# Minibinder variants against a NifU C-terminal domain protein

The target was the NIF system FeS cluster assembly NifU C-terminal domain-containing protein from the PVC group.

Target sequence: MTDQEILDALEVIMDDEVSPALASHGGGGVITKVEAGVVYIELEGGCKGCPGARMTMKNGIESLFKERVPAVKEVVDDTDHF

Starting binder sequence: NRLAAELEALFHRIMAEPSAAIIDRRLREFLRIFADYQRENRDRGFESEETGLMIRRNRNFTHRLKAKLARAQ

Computed backbone of the complex, before any changes:
Amino acid sequence: MTDQEILDALEVIMDDEVSPALASHGGGGVITKVEAGVVYIELEGGCKGCPGARMTMKNGIESLFKERVPAVKEVVDDTDHF
Amino acid sequence: NRLAAELEALFHRIMAEPSAAIIDRRLREFLRIFADYQRENRDRGFESEETGLMIRRNRNFTHRLKAKLARAQ
Repeated sequence: MTDQEILDALEVIMDDEVSPALASHGGGGVITKVEAGVVYIELEGGCKGCPGARMTMKNGIESLFKERVPAVKEVVDDTDHF
Repeated sequence: NRLAAELEALFHRIMAEPSAAIIDRRLREFLRIFADYQRENRDRGFESEETGLMIRRNRNFTHRLKAKLARAQ
């Protein structure tokens, strides 16, 4: 799969499952890019100031993405990255 | 892009709003402006990485606004 094909597939999962679940708990997330099978996400909202909760959300998202789209190599939390 | 900046500003105002009635009214305004943004970019016949990211950010905003409305009701 190309990086664009990975992004397109993951965006469906984001809209259908991940974003609603995060929003129900006051949070949010967006895929910022996919490069060489690495998915970059930005997390926002209710758990922003809680590093443990951010890591738990990132790990859960990564497990789901890898399960649904095997071409995904890893997910990177890019929230504070410049 | 002026519409993208409007959407972001409106999102933050709605997230700060405690009244369910006002949230609902402003969410409808947000969705109308977001539809205009998507239509303008489609009509101009170009897509960019930046446009794609803005659409994804505003879909995320939509989910968060709908959840805020549900909690306020």

All structures and binding outcomes here were predicted by computer, not measured.

## Binder helices 2 and 3

Step 1. Owing to A35R, the predicted complex weakened, and the starting design remained the baseline. Binder Ala35, in helix 2, had no lasting contact with the target, so the contacts did not explain the loss. The variant could not be placed reliably on the target.

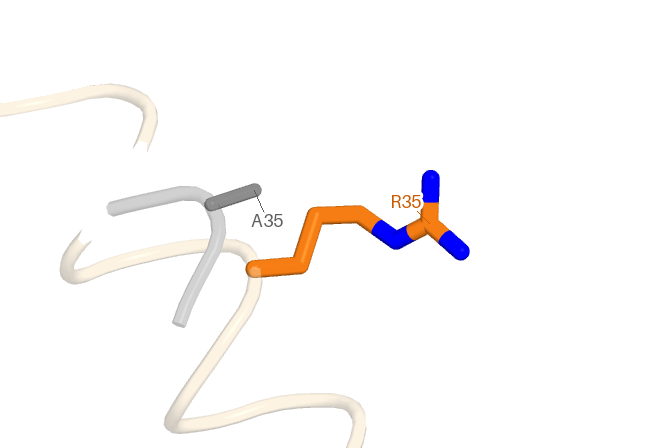
The A35R site, with no target residue near enough to draw; close-ups show the old side chain in gray, the new one in orange and target residues in blue. The close-ups each come from a single predicted structure, whose polar contacts are dashed; only those that persist from model to model count as bonds in the text.

Step 2. For binding to the target, N60S was predicted to be harmful and was not kept. Binder Asn60, in helix 3, had hydrogen-bonded to the backbone of target Gly29. Serine is also polar but may have been too short to reach that strand, although its own contacts were uncertain.

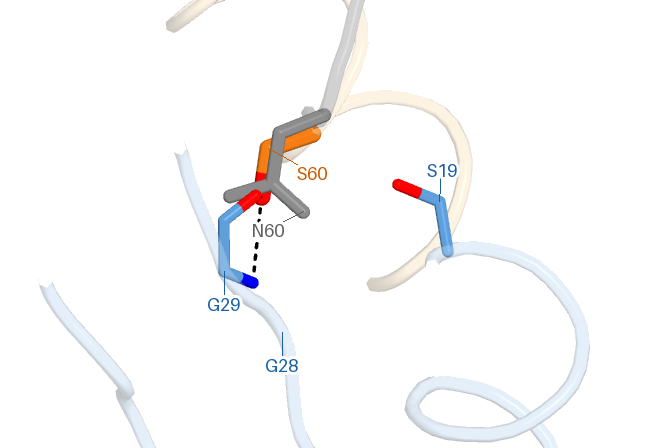
N60S beside target Ser19, Gly28 and Gly29.

Step 3. The L53H variant's predicted affinity sank below the baseline, so leucine stayed. Binder Leu53, in helix 3, had rested against target Thr32. No dependable arrangement emerged for the variant, but a polar imidazole plausibly suited the threonine's methyl group less well than leucine did.

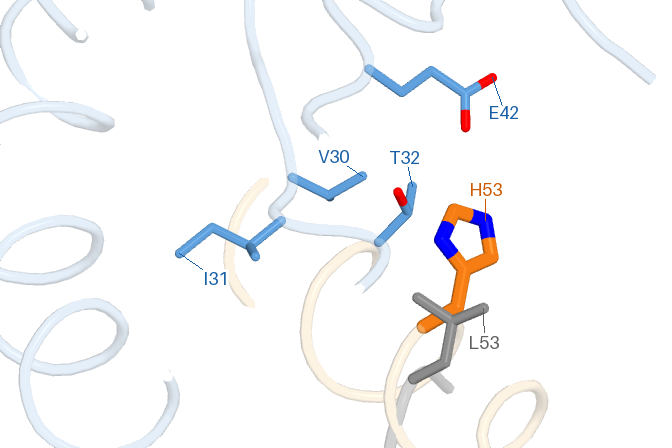
L53H with target Val30, Ile31, Thr32 and Glu42.

Step 4. The thing to note about H63D was that it weakened the modelled interaction, and it was dropped. Binder His63 had hydrogen-bonded to the backbone of target Asp15 and lain against target Ser19 and Pro20. Aspartate would remove the ring and bring negative charge close to an acidic residue, a reasonable explanation that the unresolved complex could not confirm.

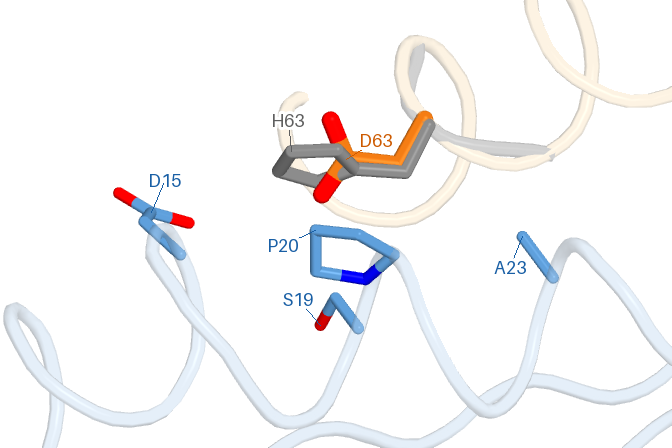
H63D laid onto the baseline pose, with target Asp15, Ser19, Pro20 and Ala23.

Step 5. R56T with R59N weakened predicted binding, and neither was retained. Binder Arg56 had packed against target Leu7 and Glu11 and hydrogen-bonded to the backbone of target Ile31 and Thr32. Binder Arg59 had only grazed target Glu11 and Asp15. Both substitutions gave up reach and positive charge near an acidic surface, but their effects could not be separated, and the new contacts were unclear.

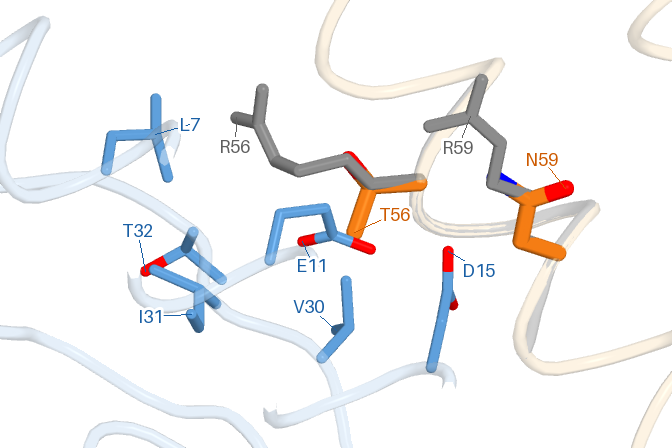
R56T and R59N overlaid on the baseline pose, near target Leu7, Glu11, Asp15, Ile31 and Thr32.

Step 6. A67D appeared to impair computed binding and was set aside. Binder Ala67 had sat against Ala23 in a target helix. The variant's position was uncertain, but forcing a carboxylate into this small nonpolar contact would probably have carried a cost for stripping away its water.

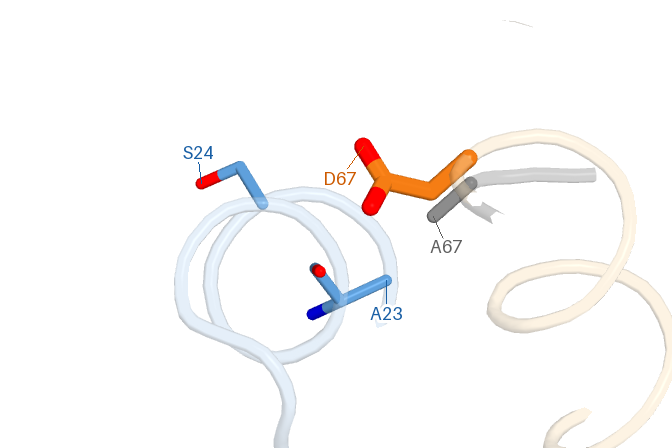
A67D next to target Ala23 and Ser24.

## Helix 3 along the target's strands and acidic residues

Step 7. Owing to N60S and A70R together, the modelled complex weakened, leaving the baseline unchanged. Binder Ala70 had made no consistent contact, whereas binder Asn60 had bonded to the backbone of target Gly29. The variant found no clear placement. N60S had already been unfavorable alone, and the added arginine did not rescue it.

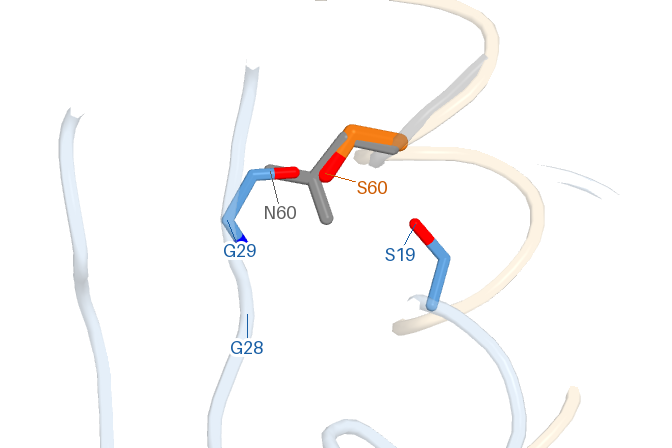
N60S from the double variant, laid onto the baseline pose with target Ser19, Gly28 and Gly29.

Step 8. For predicted binding, H63R was harmful, so histidine stayed. Arginine might have complemented target Asp15, yet no trustworthy arrangement resulted. With both charges now disfavored at binder position 63, the likelier requirement was histidine's compact ring, which could cover target Ser19 and Pro20 while bonding to the nearby backbone.

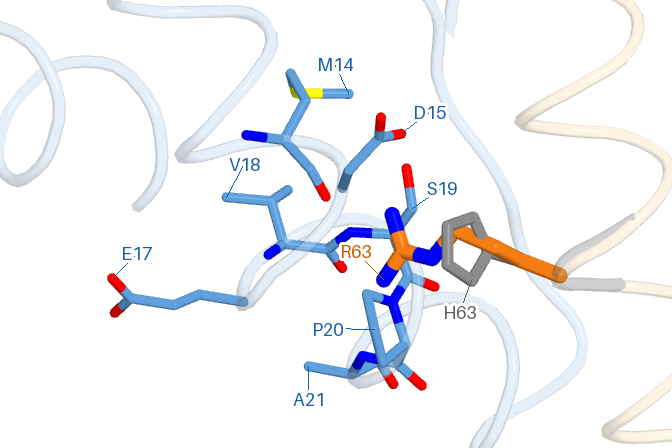
H63R overlaid on the baseline pose, with target residues including Asp15, Ser19 and Pro20.

Step 9. With R57A and R59P, the expected affinity fell below the baseline, and the pair was discarded. Binder Arg57 had formed a salt bridge with target Glu42 and leaned on target Val30, while binder Arg59 had lain at the fringe of the interface. Alanine could not supply the bridge, and proline may have distorted helix 3. Either could have accounted for the poorly defined complex.

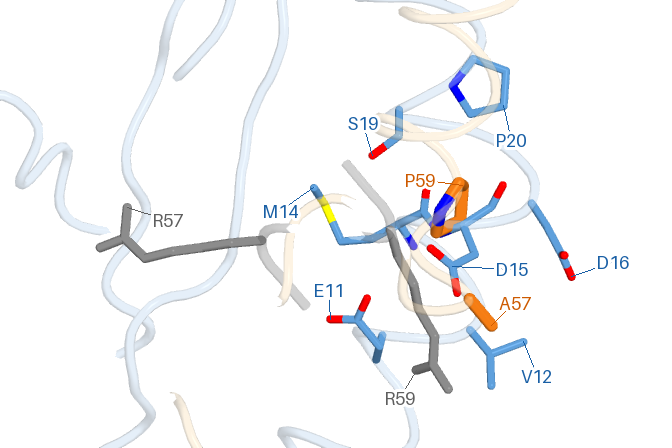
R57A and R59P laid onto the baseline pose, with target residues including Glu11, Asp15 and Ser19.

Step 10. The main point about L53F with R56Y was that the pair weakened the predicted interaction, and it was not carried forward. Aromatic rings replaced the leucine beside target Thr32 and the arginine that had bonded to the backbone of target Ile31 and Thr32. Their placement was unreliable. They may have been too bulky for that strand, and tyrosine lacked arginine's multiple hydrogen-bond donors.

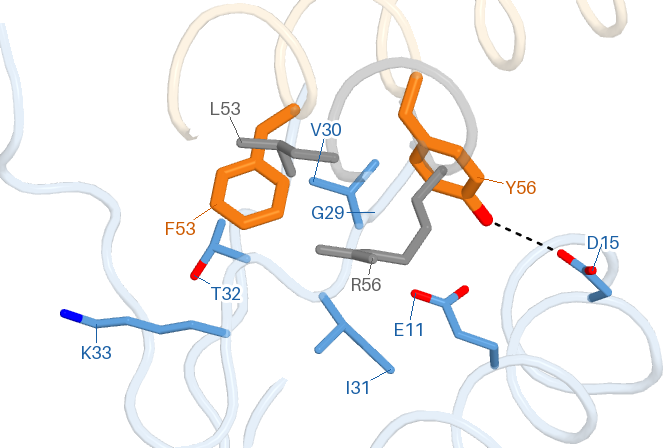
L53F and R56Y with target Glu11, Asp15 and Gly29 through Lys33.

Step 11. L53F with R57A weakened computed binding, and the baseline held. The pair enlarged the side chain facing target Thr32 and removed the charge that had paired with target Glu42, leaving no well-defined complex. Phenylalanine had now appeared in two unfavorable pairs but never alone, so its own effect remained unknown.

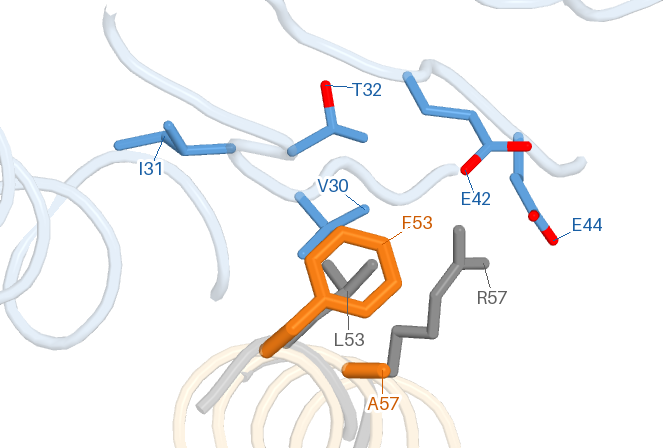
L53F and R57A overlaid on the baseline pose, with target Val30, Ile31, Thr32, Glu42 and Glu44.

## Around target Ala23, Gly27, Gly28 and Glu44

Step 12. R64L appeared to impair modelled binding and was not adopted. Binder Arg64, in helix 3, had stretched across target Gly27 and Gly28 and formed a salt bridge with target Glu44. Leucine's contacts could not be established. Glycines leave the backbone exposed, and a shorter, branched side chain may have fitted that flat surface poorly.

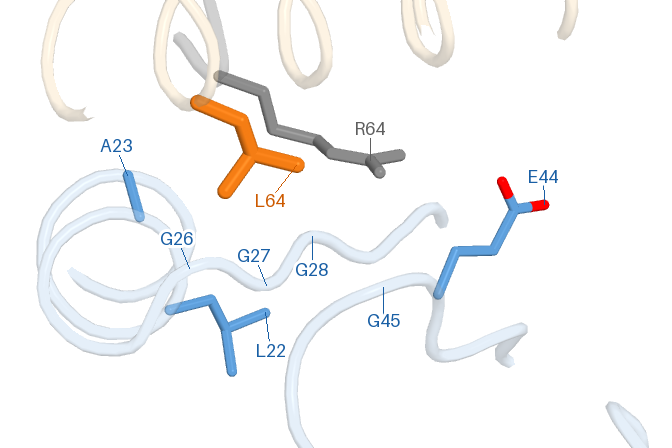
R64L with target residues including Ala23, Gly27, Gly28 and Glu44.

Step 13. Owing to R59Q and R64S, the complex was predicted to weaken, so both arginines stayed. Glutamine removed a charge that had skimmed target Glu11 and Asp15, and serine was probably too small to cover target Gly27 and Gly28. The variant had no settled orientation, and neither substitution could be blamed individually.

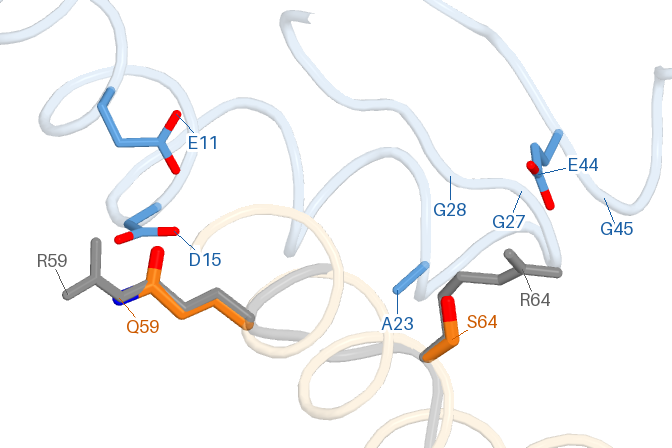
R59Q and R64S laid onto the baseline pose, near target Glu11, Asp15, Gly27, Gly28 and Glu44.

Step 14. For predicted binding, R64M was highly beneficial, and this variant became the baseline. Binder Met64 kept the contact with target Gly27 and Gly28 and packed against target Glu44 in place of the salt bridge. Elsewhere, binder Arg59 gained a salt bridge with target Glu11, and binder Arg57 lost its contact with target Val30.

Positive charge was therefore not required at position 64. Given the result with leucine, hydrophobicity alone did not seem sufficient either. Methionine's flexible, unbranched chain probably lay more closely along the glycine backbone.

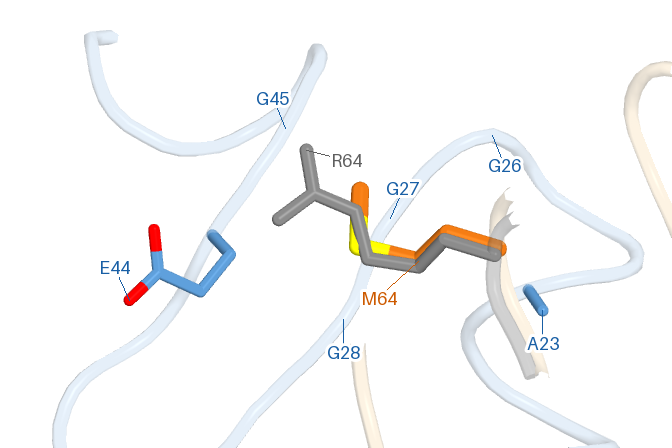
R64M with target Ala23, Gly26, Gly27, Gly28, Glu44 and Gly45.

Step 15. The A67L variant's predicted affinity sank far below the new baseline, and alanine was retained. Binder Ala67 had fitted against target Ala23, whereas the leucine variant could not be positioned with any certainty. Since both a charged and a nonpolar replacement had fared worse, limited room was the simplest inference.

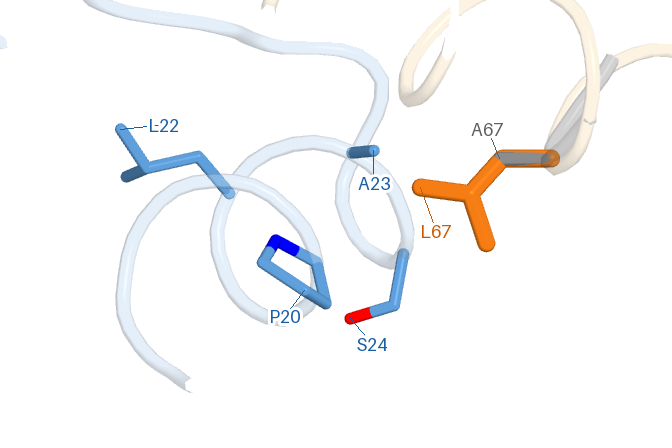
A67L overlaid on the baseline pose, with target Pro20, Leu22, Ala23 and Ser24.

Step 16. The thing to note about F61R was that it strengthened the modelled interaction, and it joined R64M in the baseline. Binder Phe61, in helix 3, had made no persistent contact, but Arg61 lay against target Glu44 and formed a salt bridge with it. Binder Asn60 also gained hydrogen bonds to target Ser19 and Glu44, and binder Arg59 settled against target Asp15. The new arginine plausibly restored the charge partner that target Glu44 had lost with R64M, while leaving methionine over the glycines.

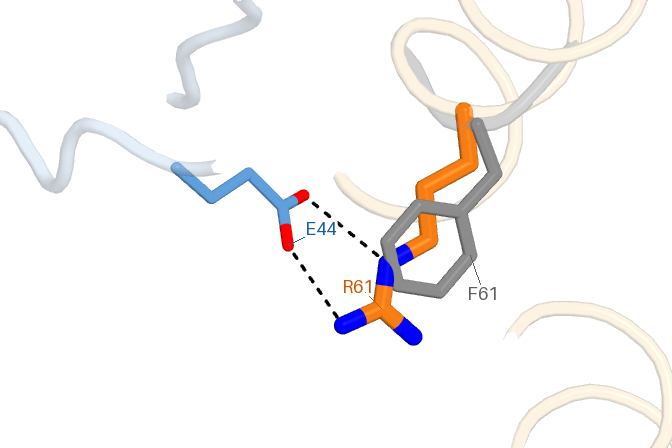
F61R beside target Glu44.

## Binder helix 2 and the adjoining loop

Step 17. N41V with F46L appeared to improve predicted binding, and both were kept. Binder position 41 lay in helix 2 and position 46 in the following loop. Neither engaged the target consistently before or after, so the contacts did not explain the gain. An effect on the binder's own fold was possible, but neither substitution could be credited alone.

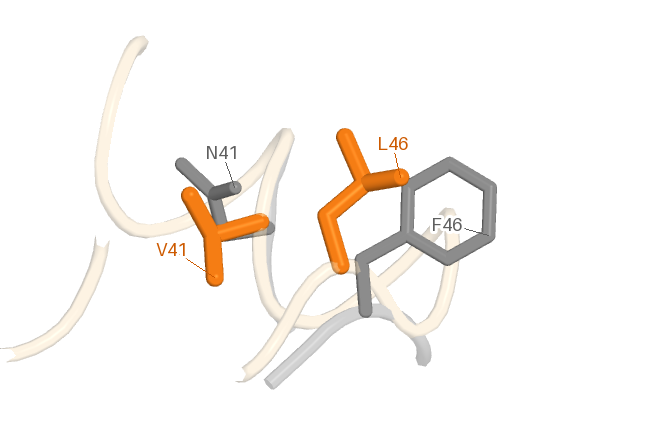
N41V and F46L, with no target residue near enough to draw.

## The whole interface

The best design overall carried N41V, F46L, F61R and R64M. Its predicted binding was far better than that of the start, and its interface was modelled with confidence.

Final binder sequence: NRLAAELEALFHRIMAEPSAAIIDRRLREFLRIFADYQREVRDRGLESEETGLMIRRNRNRTHMLKAKLARAQ

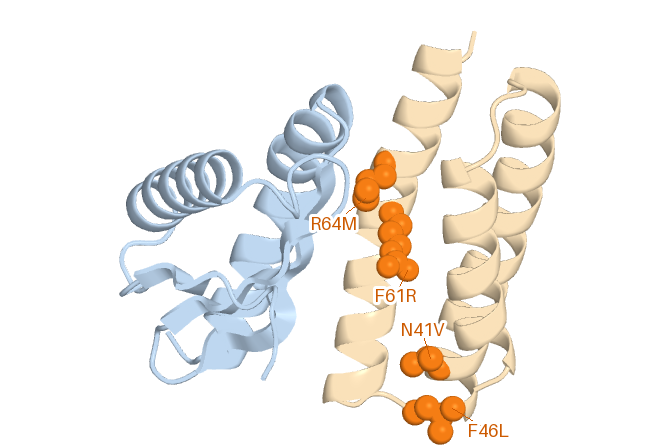
The final complex, with the target in pale blue, the binder in pale orange and side chains that differ from the start as orange spheres.

The predictions favored an interface carried by binder helix 3, with arginines facing the target's acidic residues. Binder Arg57, Arg59 and Arg61 paired with target Glu42, Glu11 and Glu44, respectively. Hydrogen bonds to the target backbone came from binder Arg56 (to Ile31 and Thr32), Asn60 (to Gly29), His63 (to Asp15) and Arg71 (to Ala23), though the last was never varied. The nonpolar contacts seemed to depend on shape: leucine at binder position 53 against target Thr32, unbranched methionine at 64 over target Gly27 and Gly28, and small alanine at 67 against target Ala23.

In the binder, the predictions argued against histidine at 53, shortening Asn60 to serine, replacing His63 with aspartate or arginine, leucine at 64, larger side chains at 67 and, for no evident reason, arginine at 35. Replacing Arg56, Arg57 or Arg59 was also disfavored, although that evidence came only from paired substitutions.